The target was a KTSC domain-containing protein from Actinomycetota, and the sequence used may represent just one domain of it.

Target sequence: MEQVVDLATRKSGSIAVALVWDRSDETLRVFAYDGLTGEEIVVPVSGEEAAEVYRHPFAYTARSVKSNHSAGN

The site spanned several strands and an adjoining helix, with a hydrophobic patch bordered by mostly acidic residues. The binder was a 125-residue nanobody.

Starting design: EVQLVESGGGVVQPGGSLRLSCAASGFTIGSYAMYWYRQAAGIERELIAAIFSEDLPIYVDSVKGRFTISRDNSENTMYLQMNSLRAEDTGLYYCARQRAGAPPGTGVRKSIDSWGQGTLVTVSS

The two are predicted to dock like this:
């Protein structure tokens, strides 16, 4: 089976969001992309905060861990 | 004292249905991320479903469309409705609570602070 699994996804306007399970280390992350600005973030989460970050991902950009995905952040 | 008690397991034919319960005591189940894991013979426990705040359910691909996780806060109980059961669904089913304040990015299994003892589901003719 794939090691990284989309557990939940949504799209609203230019925003696409995924809550992702990584089977290799059993961690949760929220991916979000804003098609208008080009902003892309990846936010590690606990289960406690997963729903909040999934609903409001761009409120958590300071916590993004991406290093190779975004142009111009 | 935090306790989780699973029930509802049993023997069922392929294509059948079961509803598992996870009764919680010592804490409010709606305040925590809650998980269902299963363990087949010879395999590590594996995540199959979770329910987060505001009733955000998630499922791994092998159970999507067949299983439904839910909770009833007035009964302090989480449920797993299992439909269209297959032989590969046979195993021990555990409910689990992730501790509050787990650091973001910590592995979920390593941050579980309470497990039930499991309820056995056997899918066979």
């Amino acid at each position: 089976m794939e090691q990284v699994v989309d557990l939940a996804t949504r799209k609203s306007g230019s925003i696409a969001v995924a809550l992702v399970w990584d089977r290799s280390d059993e961690t949760l992350r929220v991916f979000a992309y804003d098609g208008l600005t080009g902003e892309e973030i990846v936010v590690p989460v606990s289960g406690e905060e997963a729903a909040e970050v999934y609903r409001h991902p761009f409120a958590y950009t300071a916590r993004s861990v991406k290093s190779n995905h975004s142009a111009g952040n | 004292e935090v306790q989780l008690v699973e029930s509802g397991g049993g023997v069922v034919q392929p294509g059948g249905s079961l509803r598992l319960s996870c009764a919680a005591s010592g804490f409010t189940i709606g305040s925590y991320a809650m998980y269902w894991y299963r363990q087949a013979a010879g395999i590590e426990r594996e995540l199959i479903a979770a329910i987060f705040s505001e009733d955000l359910p998630i499922y791994v691909d092998s159970v999507k469309g067949r299983f439904t996780i839910s909770r009833d806060n007035s009964e302090n109980t989480m449920y797993l409705q299992m439909n269209s059961l297959r032989a590969e669904d046979t195993g021990l089913y555990y409910c689990a609570r992730q501790r509050a304040g787990a650091p973001p990015g910590t592995g979920v299994r390593k941050s579980i602070d309470s497990w039930g003892q499991g309820t056995l589901v056997t899918v066979s003719s």

Residues are numbered sequentially along each chain, without an antibody numbering scheme. All structures and changes in binding described here were computed from models of the interface, and none was measured.

## Candidate 1: Pro104

Changing proline 104 to valine in CDR3 gave a large predicted loss. The proline had rested against the target's Pro44 and Val45, whereas the valine variant could not be placed reliably on the target. Proline restricts its own backbone, so it may have been holding the loop in shape.

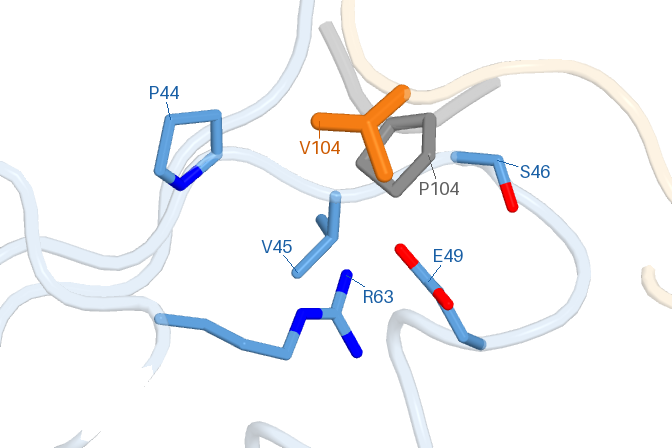
Proline 104 to valine, with the old side chain in gray, the new one in orange, and target Pro44, Val45, Ser46, Glu49 and Arg63 in blue. Throughout, dashed lines are the polar contacts of just the one model drawn; the text counts only contacts that most of the models share.

## Candidate 2: Ala100 and Ala102

Two CDR3 substitutions, alanine 100 to tyrosine and alanine 102 to phenylalanine, together had a negative predicted effect. Tyr100 packed against target Glu48, which the alanine had only grazed, while Phe102 stayed at the fringe of target Ser46 and Glu48. Bulky rings may have suited this polar edge poorly, but the contacts did not explain the loss.

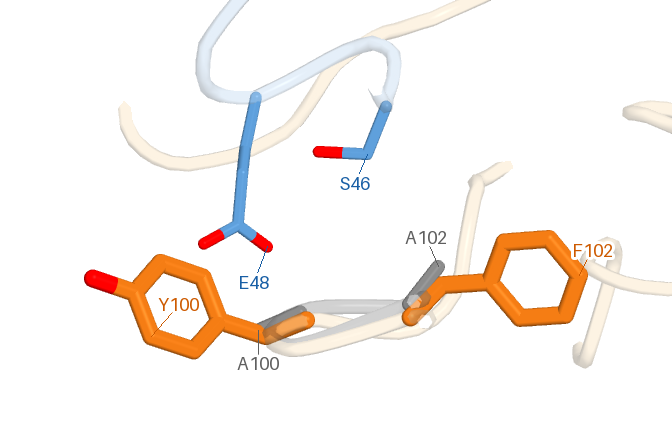
Alanine 100 to tyrosine and alanine 102 to phenylalanine, beside target Ser46 and Glu48.

## Candidate 3: Gln98

Glutamine 98 to alanine, in CDR3, was predicted to diminish binding sharply. The glutamine side chain had hydrogen-bonded to the backbone of target Gly47, at the start of the helix. A methyl group cannot make that bond, a plausible cause, although the modelled complex was too uncertain to show the new contacts.

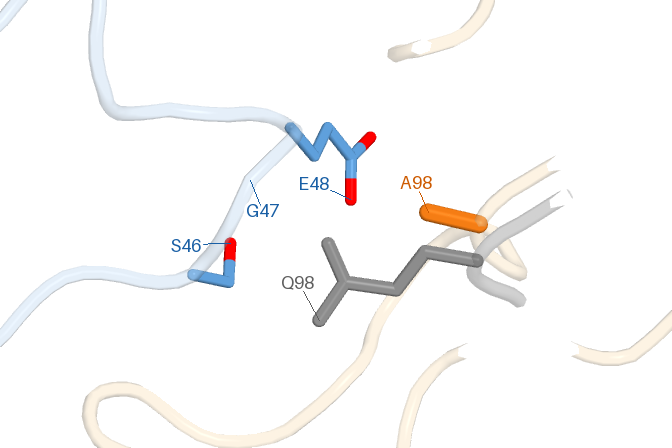
Glutamine 98 to alanine, with target Ser46, Gly47 and Glu48.

## Candidate 4: Ala33

With alanine 33 changed to proline in CDR1, the candidate outperformed the starting design in silico. Alanine had packed against target Gly47 alone, and proline reached Glu48 as well, suggesting that its compact ring covered the start of the helix better. Elsewhere, binder Glu46 gained a salt bridge to target Arg23, and binder Leu56 lost contact with target Tyr54. Pro33 was carried forward.

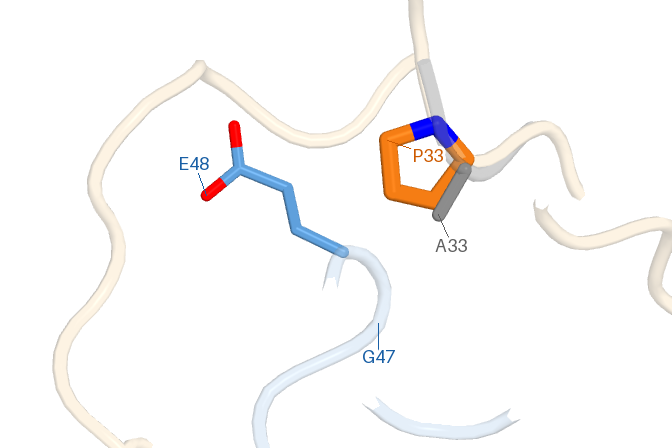
Alanine 33 to proline, with target Gly47 and Glu48.

## Candidate 5: Pro104

Proline 104 to isoleucine produced a large predicted loss against the best design so far. Isoleucine kept the contact with target Pro44 but exchanged Val45 for Glu49 and Arg63, and the salt bridge to target Arg23 disappeared. As with valine, a branched hydrophobic side chain seemed a poor stand-in for the ring.

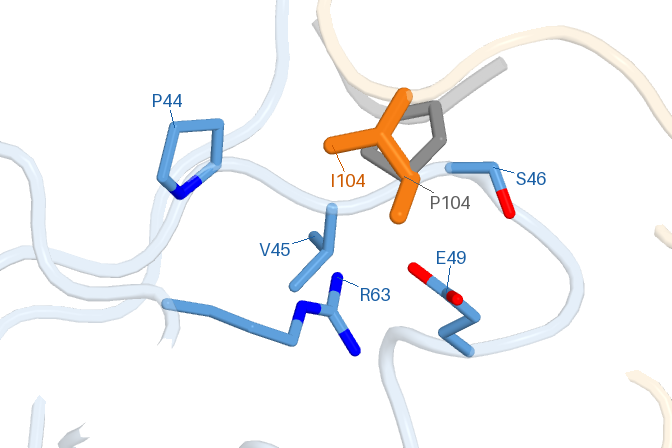
Proline 104 to isoleucine, among target Pro44, Val45, Ser46, Glu49 and Arg63.

## Candidate 6: Ala100 and Gly107

Alanine 100 to asparagine and glycine 107 to lysine, both in CDR3, were together predicted to boost binding. Both original residues had only skimmed the target. Asn100 now packed against target Glu48 and Lys107 against target Glu26, although the salt bridge to target Arg23 and the contact between binder Phe52 and target Leu28 were lost.

A polar amide and a positive charge are reasonable partners for an acidic rim, but the lysine formed no salt bridge, and neither substitution was tested alone. Both joined Pro33 in the best design so far.

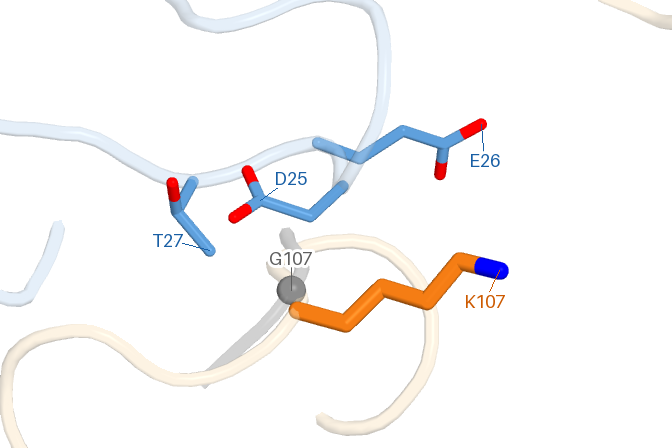
Glycine 107 to lysine, with target Asp25, Glu26 and Thr27.

## Candidate 7: Tyr59 and Arg109

The predicted effect of tyrosine 59 to leucine in CDR2, with arginine 109 to histidine in CDR3, was strongly negative. Position 59 made only glancing contact either way. His109 still packed against target Glu26, but a hydrogen bond replaced arginine's salt bridge. Histidine is shorter and usually neutral, so the missing charge pair was a likely contributor, though the leucine may also have mattered.

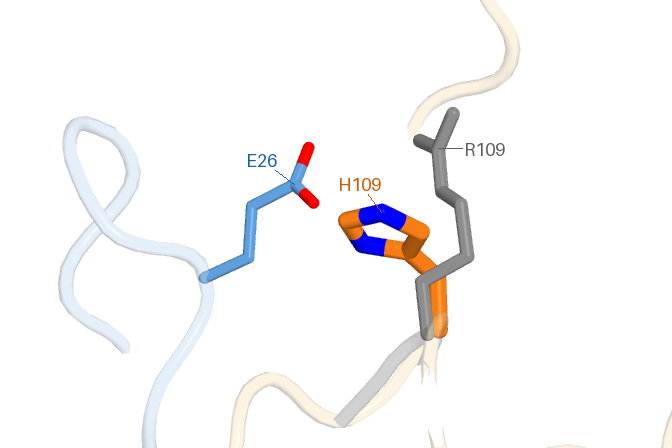
Arginine 109 to histidine, beside target Glu26.

## Candidate 8: Tyr35 and Gly105

A candidate combining tyrosine 35 to isoleucine in CDR1 with glycine 105 to tryptophan in CDR3 underperformed badly in silico. Ile35 lost tyrosine's light contact with target Leu28 and Gly47. Trp105 gave up glycine's main-chain hydrogen bond with target Val45 and merely brushed Thr27. The salt bridge from binder Glu54 to target Arg55 also went, and either substitution could have driven the result.

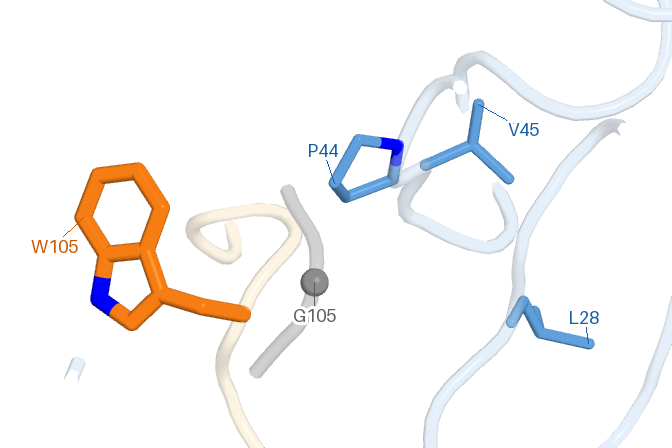
Glycine 105 to tryptophan, with target Leu28, Pro44 and Val45.

## Candidate 9: Phe52

A large predicted loss followed the change of phenylalanine 52 to leucine in CDR2. The ring had spanned target Leu19, Gly47 and Ala50, while leucine reached only Gly47. Binder Ser53 gained hydrogen bonds to the backbone of target Gly47 and Glu48, but these apparently could not replace a broad hydrophobic contact bridging strand and helix.

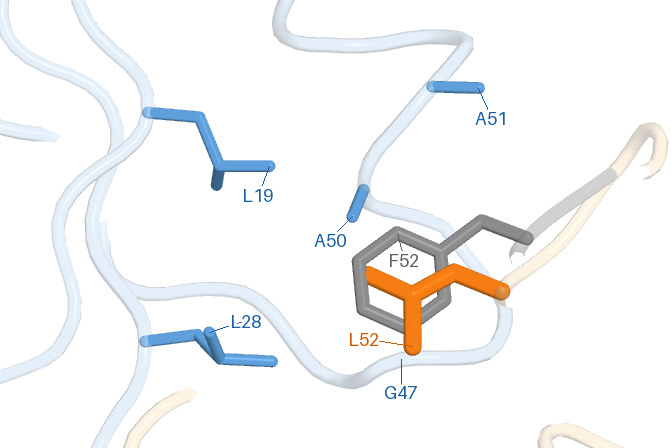
Phenylalanine 52 to leucine, among target Leu19, Leu28, Gly47, Ala50 and Ala51.

## Candidate 10: Glu54 and Leu56

In CDR2, glutamate 54 to arginine and leucine 56 to tyrosine were jointly predicted to diminish binding greatly. Glutamate had formed a salt bridge with target Arg55, and arginine put a like charge beside it. Tyr56 kept leucine's contacts with target Ala51 and Tyr54, while binder Lys64 lost its hydrogen bond to the backbone of target Asp6. Repulsion was the simplest explanation, although the charge reversal was not tested separately.

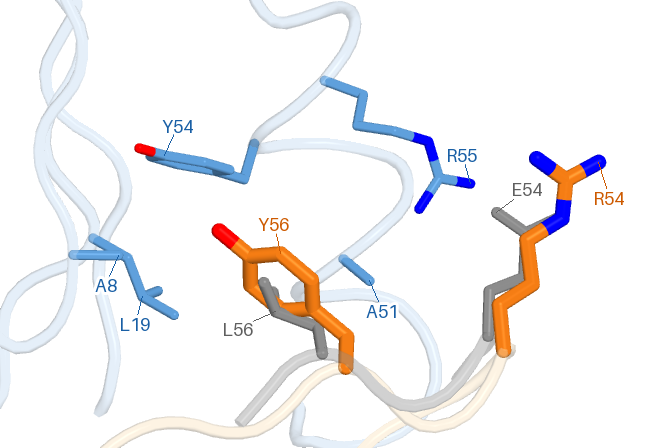
Glutamate 54 to arginine and leucine 56 to tyrosine, near target Ala51, Tyr54 and Arg55.

## Candidate 11: Pro57 and Gly105

Pairing proline 57 to threonine in CDR2 with glycine 105 to leucine gave a predicted loss. Thr57 came just within reach of target Leu7 and Ala8, where proline had made no consistent contact. Leu105 packed against target Pro44 but lacked the backbone bond to Val45, and the salt bridge to target Arg55 was lost. Extra packing by binder Phe52 and Leu56 apparently did not compensate.

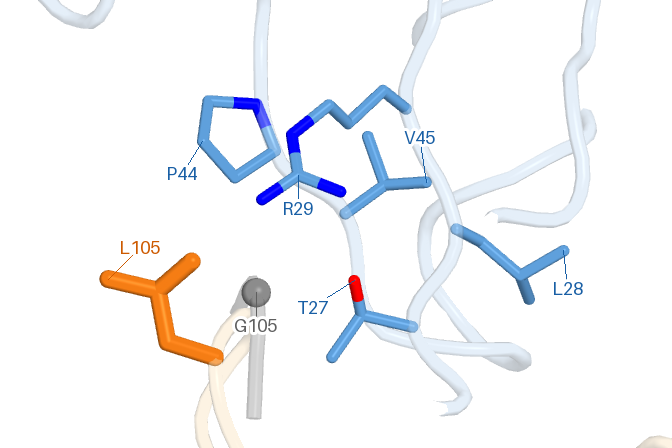
Glycine 105 to leucine, with target Thr27, Leu28, Arg29, Pro44 and Val45.

## Candidate 12: Gly105

On its own, glycine 105 to valine had a negative predicted effect. Valine only grazed target Thr27, and the main-chain bond with target Val45 was again missing. Every replacement at this position had broken that bond, suggesting that the loop needed glycine's small size or backbone freedom to approach so closely.

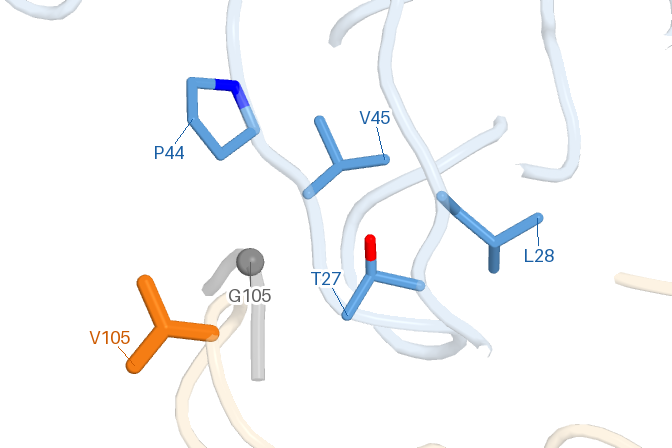
Glycine 105 to valine, with target Thr27, Leu28, Pro44 and Val45.

## Candidate 13: Pro104

With proline 104 changed to threonine, the candidate underperformed the best design so far in silico. In that design, proline lay against target Val45 and Glu49. Threonine packed against Pro44 and Val45, and neighbouring binder Gly105 lost its backbone bond to the target. This fitted the idea that proline helped to shape the loop.

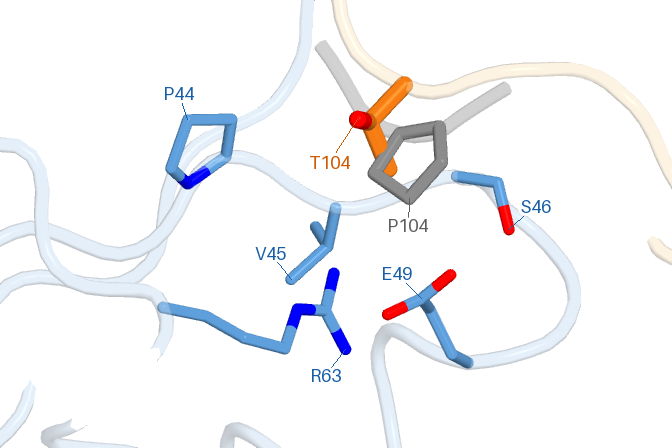
Proline 104 to threonine, among target Pro44, Val45, Ser46, Glu49 and Arg63.

## Candidate 14: Ser53

Serine 53 to valine, in CDR2, left predicted binding essentially unchanged. Both residues made only marginal contact around target Glu48 and Ala51, so this side chain probably contributed little. Binder Glu54 gained a backbone hydrogen bond to target Arg55 without evident benefit, and the serine was kept.

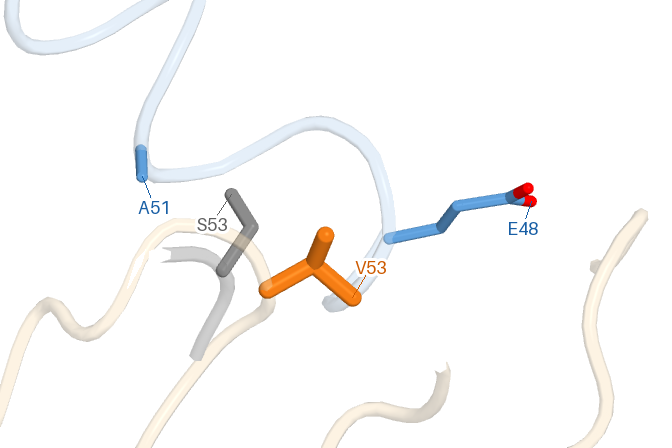
Serine 53 to valine, near target Glu48 and Ala51.

## Candidate 15: Tyr35

For tyrosine 35 to asparagine, the predicted loss was large. Tyrosine had only brushed target Leu28 and Gly47, and asparagine made no lasting contact. The effects spread further, however: binder Gln98 lost its bond to target Gly47, and binder Pro33 and Pro104 lost their packing against target Glu48 and Glu49, respectively. The aromatic ring may have supported the surrounding loops.

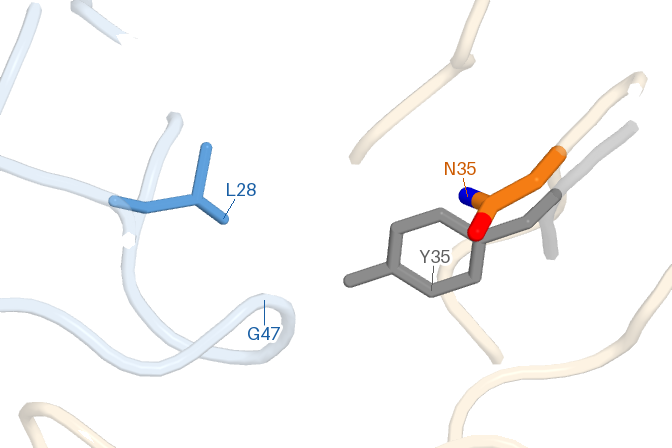
Tyrosine 35 to asparagine, with target Leu28 and Gly47.

## Candidate 16: Gln98

Glutamine 98 to alanine, now made alongside Pro33, Asn100 and Lys107, again had a strongly negative predicted effect. Alanine made no stable contact with the target, and the hydrogen bond to the backbone of target Gly47 was gone. The same result in two backgrounds argued that the glutamine's long polar side chain served as an anchor.

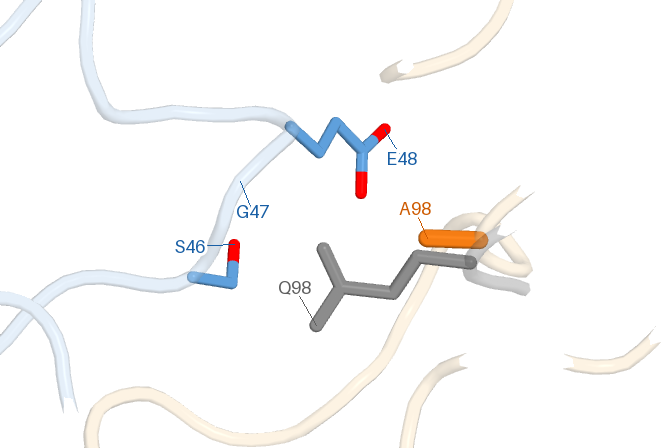
Glutamine 98 to alanine, beside target Ser46, Gly47 and Glu48.

## Candidate 17: Ile58

Isoleucine 58 to tryptophan, in CDR2, was predicted to diminish binding severely. Tryptophan retained isoleucine's packing against target Leu7 and added Trp21, but binder Lys64 lost its hydrogen bond to the backbone of target Asp6. Despite touching more of the target, the large indole may have held this stretch of the binder away from the strand.

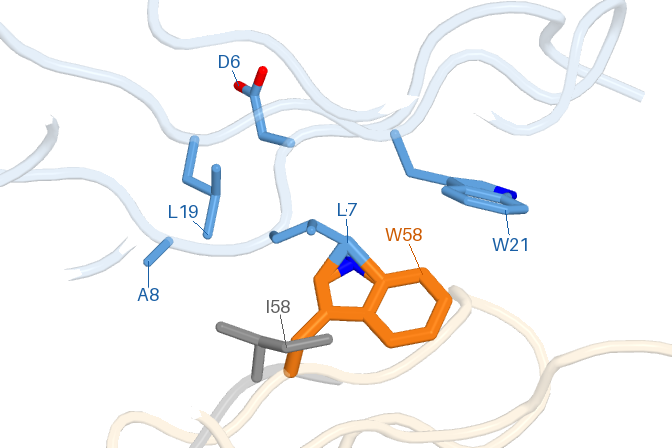
Isoleucine 58 to tryptophan, among target Asp6, Leu7, Ala8, Leu19 and Trp21.

## Candidate 18: Ile58

Changing isoleucine 58 to glycine gave a large predicted gain. Glycine itself scarcely reached target Leu7, but Leu47 of the binder's framework now packed against that residue. Binder Phe52 regained target Leu28, and the backbone of binder Ser53 hydrogen-bonded to target Arg55. Removing the side chain probably let the two surfaces settle closer, a reading consistent with the tryptophan result. Gly58 was kept.

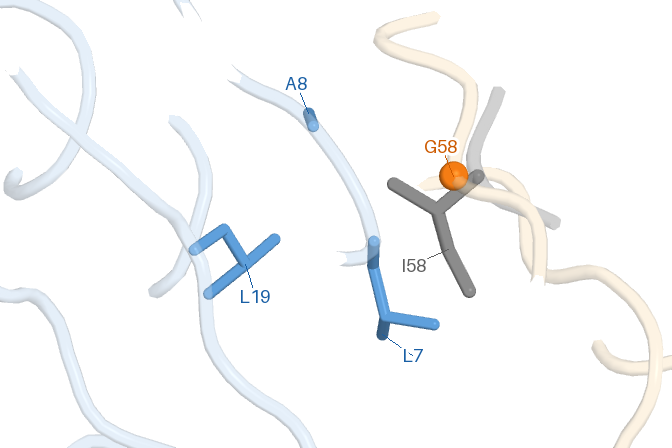
Isoleucine 58 to glycine, with target Leu7, Ala8 and Leu19.

## The final design and what the predictions favor

The best design overall carried Pro33, Gly58, Asn100 and Lys107, and it far outperformed the starting design in silico, with a confidently predicted interface.

Final design: EVQLVESGGGVVQPGGSLRLSCAASGFTIGSYPMYWYRQAAGIERELIAAIFSEDLPGYVDSVKGRFTISRDNSENTMYLQMNSLRAEDTGLYYCARQRNGAPPGTKVRKSIDSWGQGTLVTVSS

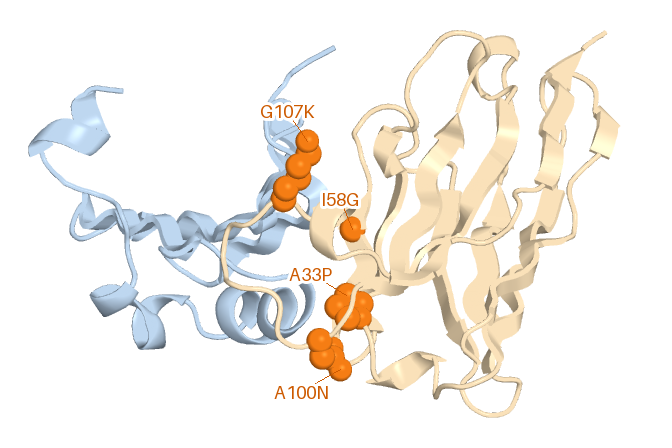
The final complex, with the target in pale blue, the binder in pale orange and the side chains that differ from the start as orange spheres.

On the target's hydrophobic patch, the predictions favor an aromatic ring at binder position 52, which in the final model spanned target Leu7, Leu19, Leu28, Gly47 and Ala50. Binder Leu47, Leu56 and Val108 added packing around it. Glycine is preferred to bulk at position 58, probably to leave room for target Leu7, whose backbone paired with that of binder Tyr59.

Around the start of the target's helix, they favor prolines at binder positions 33 and 104, a supporting tyrosine at 35, and Gln98 and Gly105 to hydrogen-bond with the target's backbone. At the charged rim, where the evidence came from paired substitutions, they favor an acidic residue at 54 facing target Arg55, Lys107 and Arg109 near target Glu26, and the polar Asn100 against target Glu48.

The changes to avoid, on these predictions, are shrinking binder Tyr35, Phe52 or Gln98, replacing Pro104, adding bulk at position 58 or 105, and probably placing a positive charge beside target Arg55.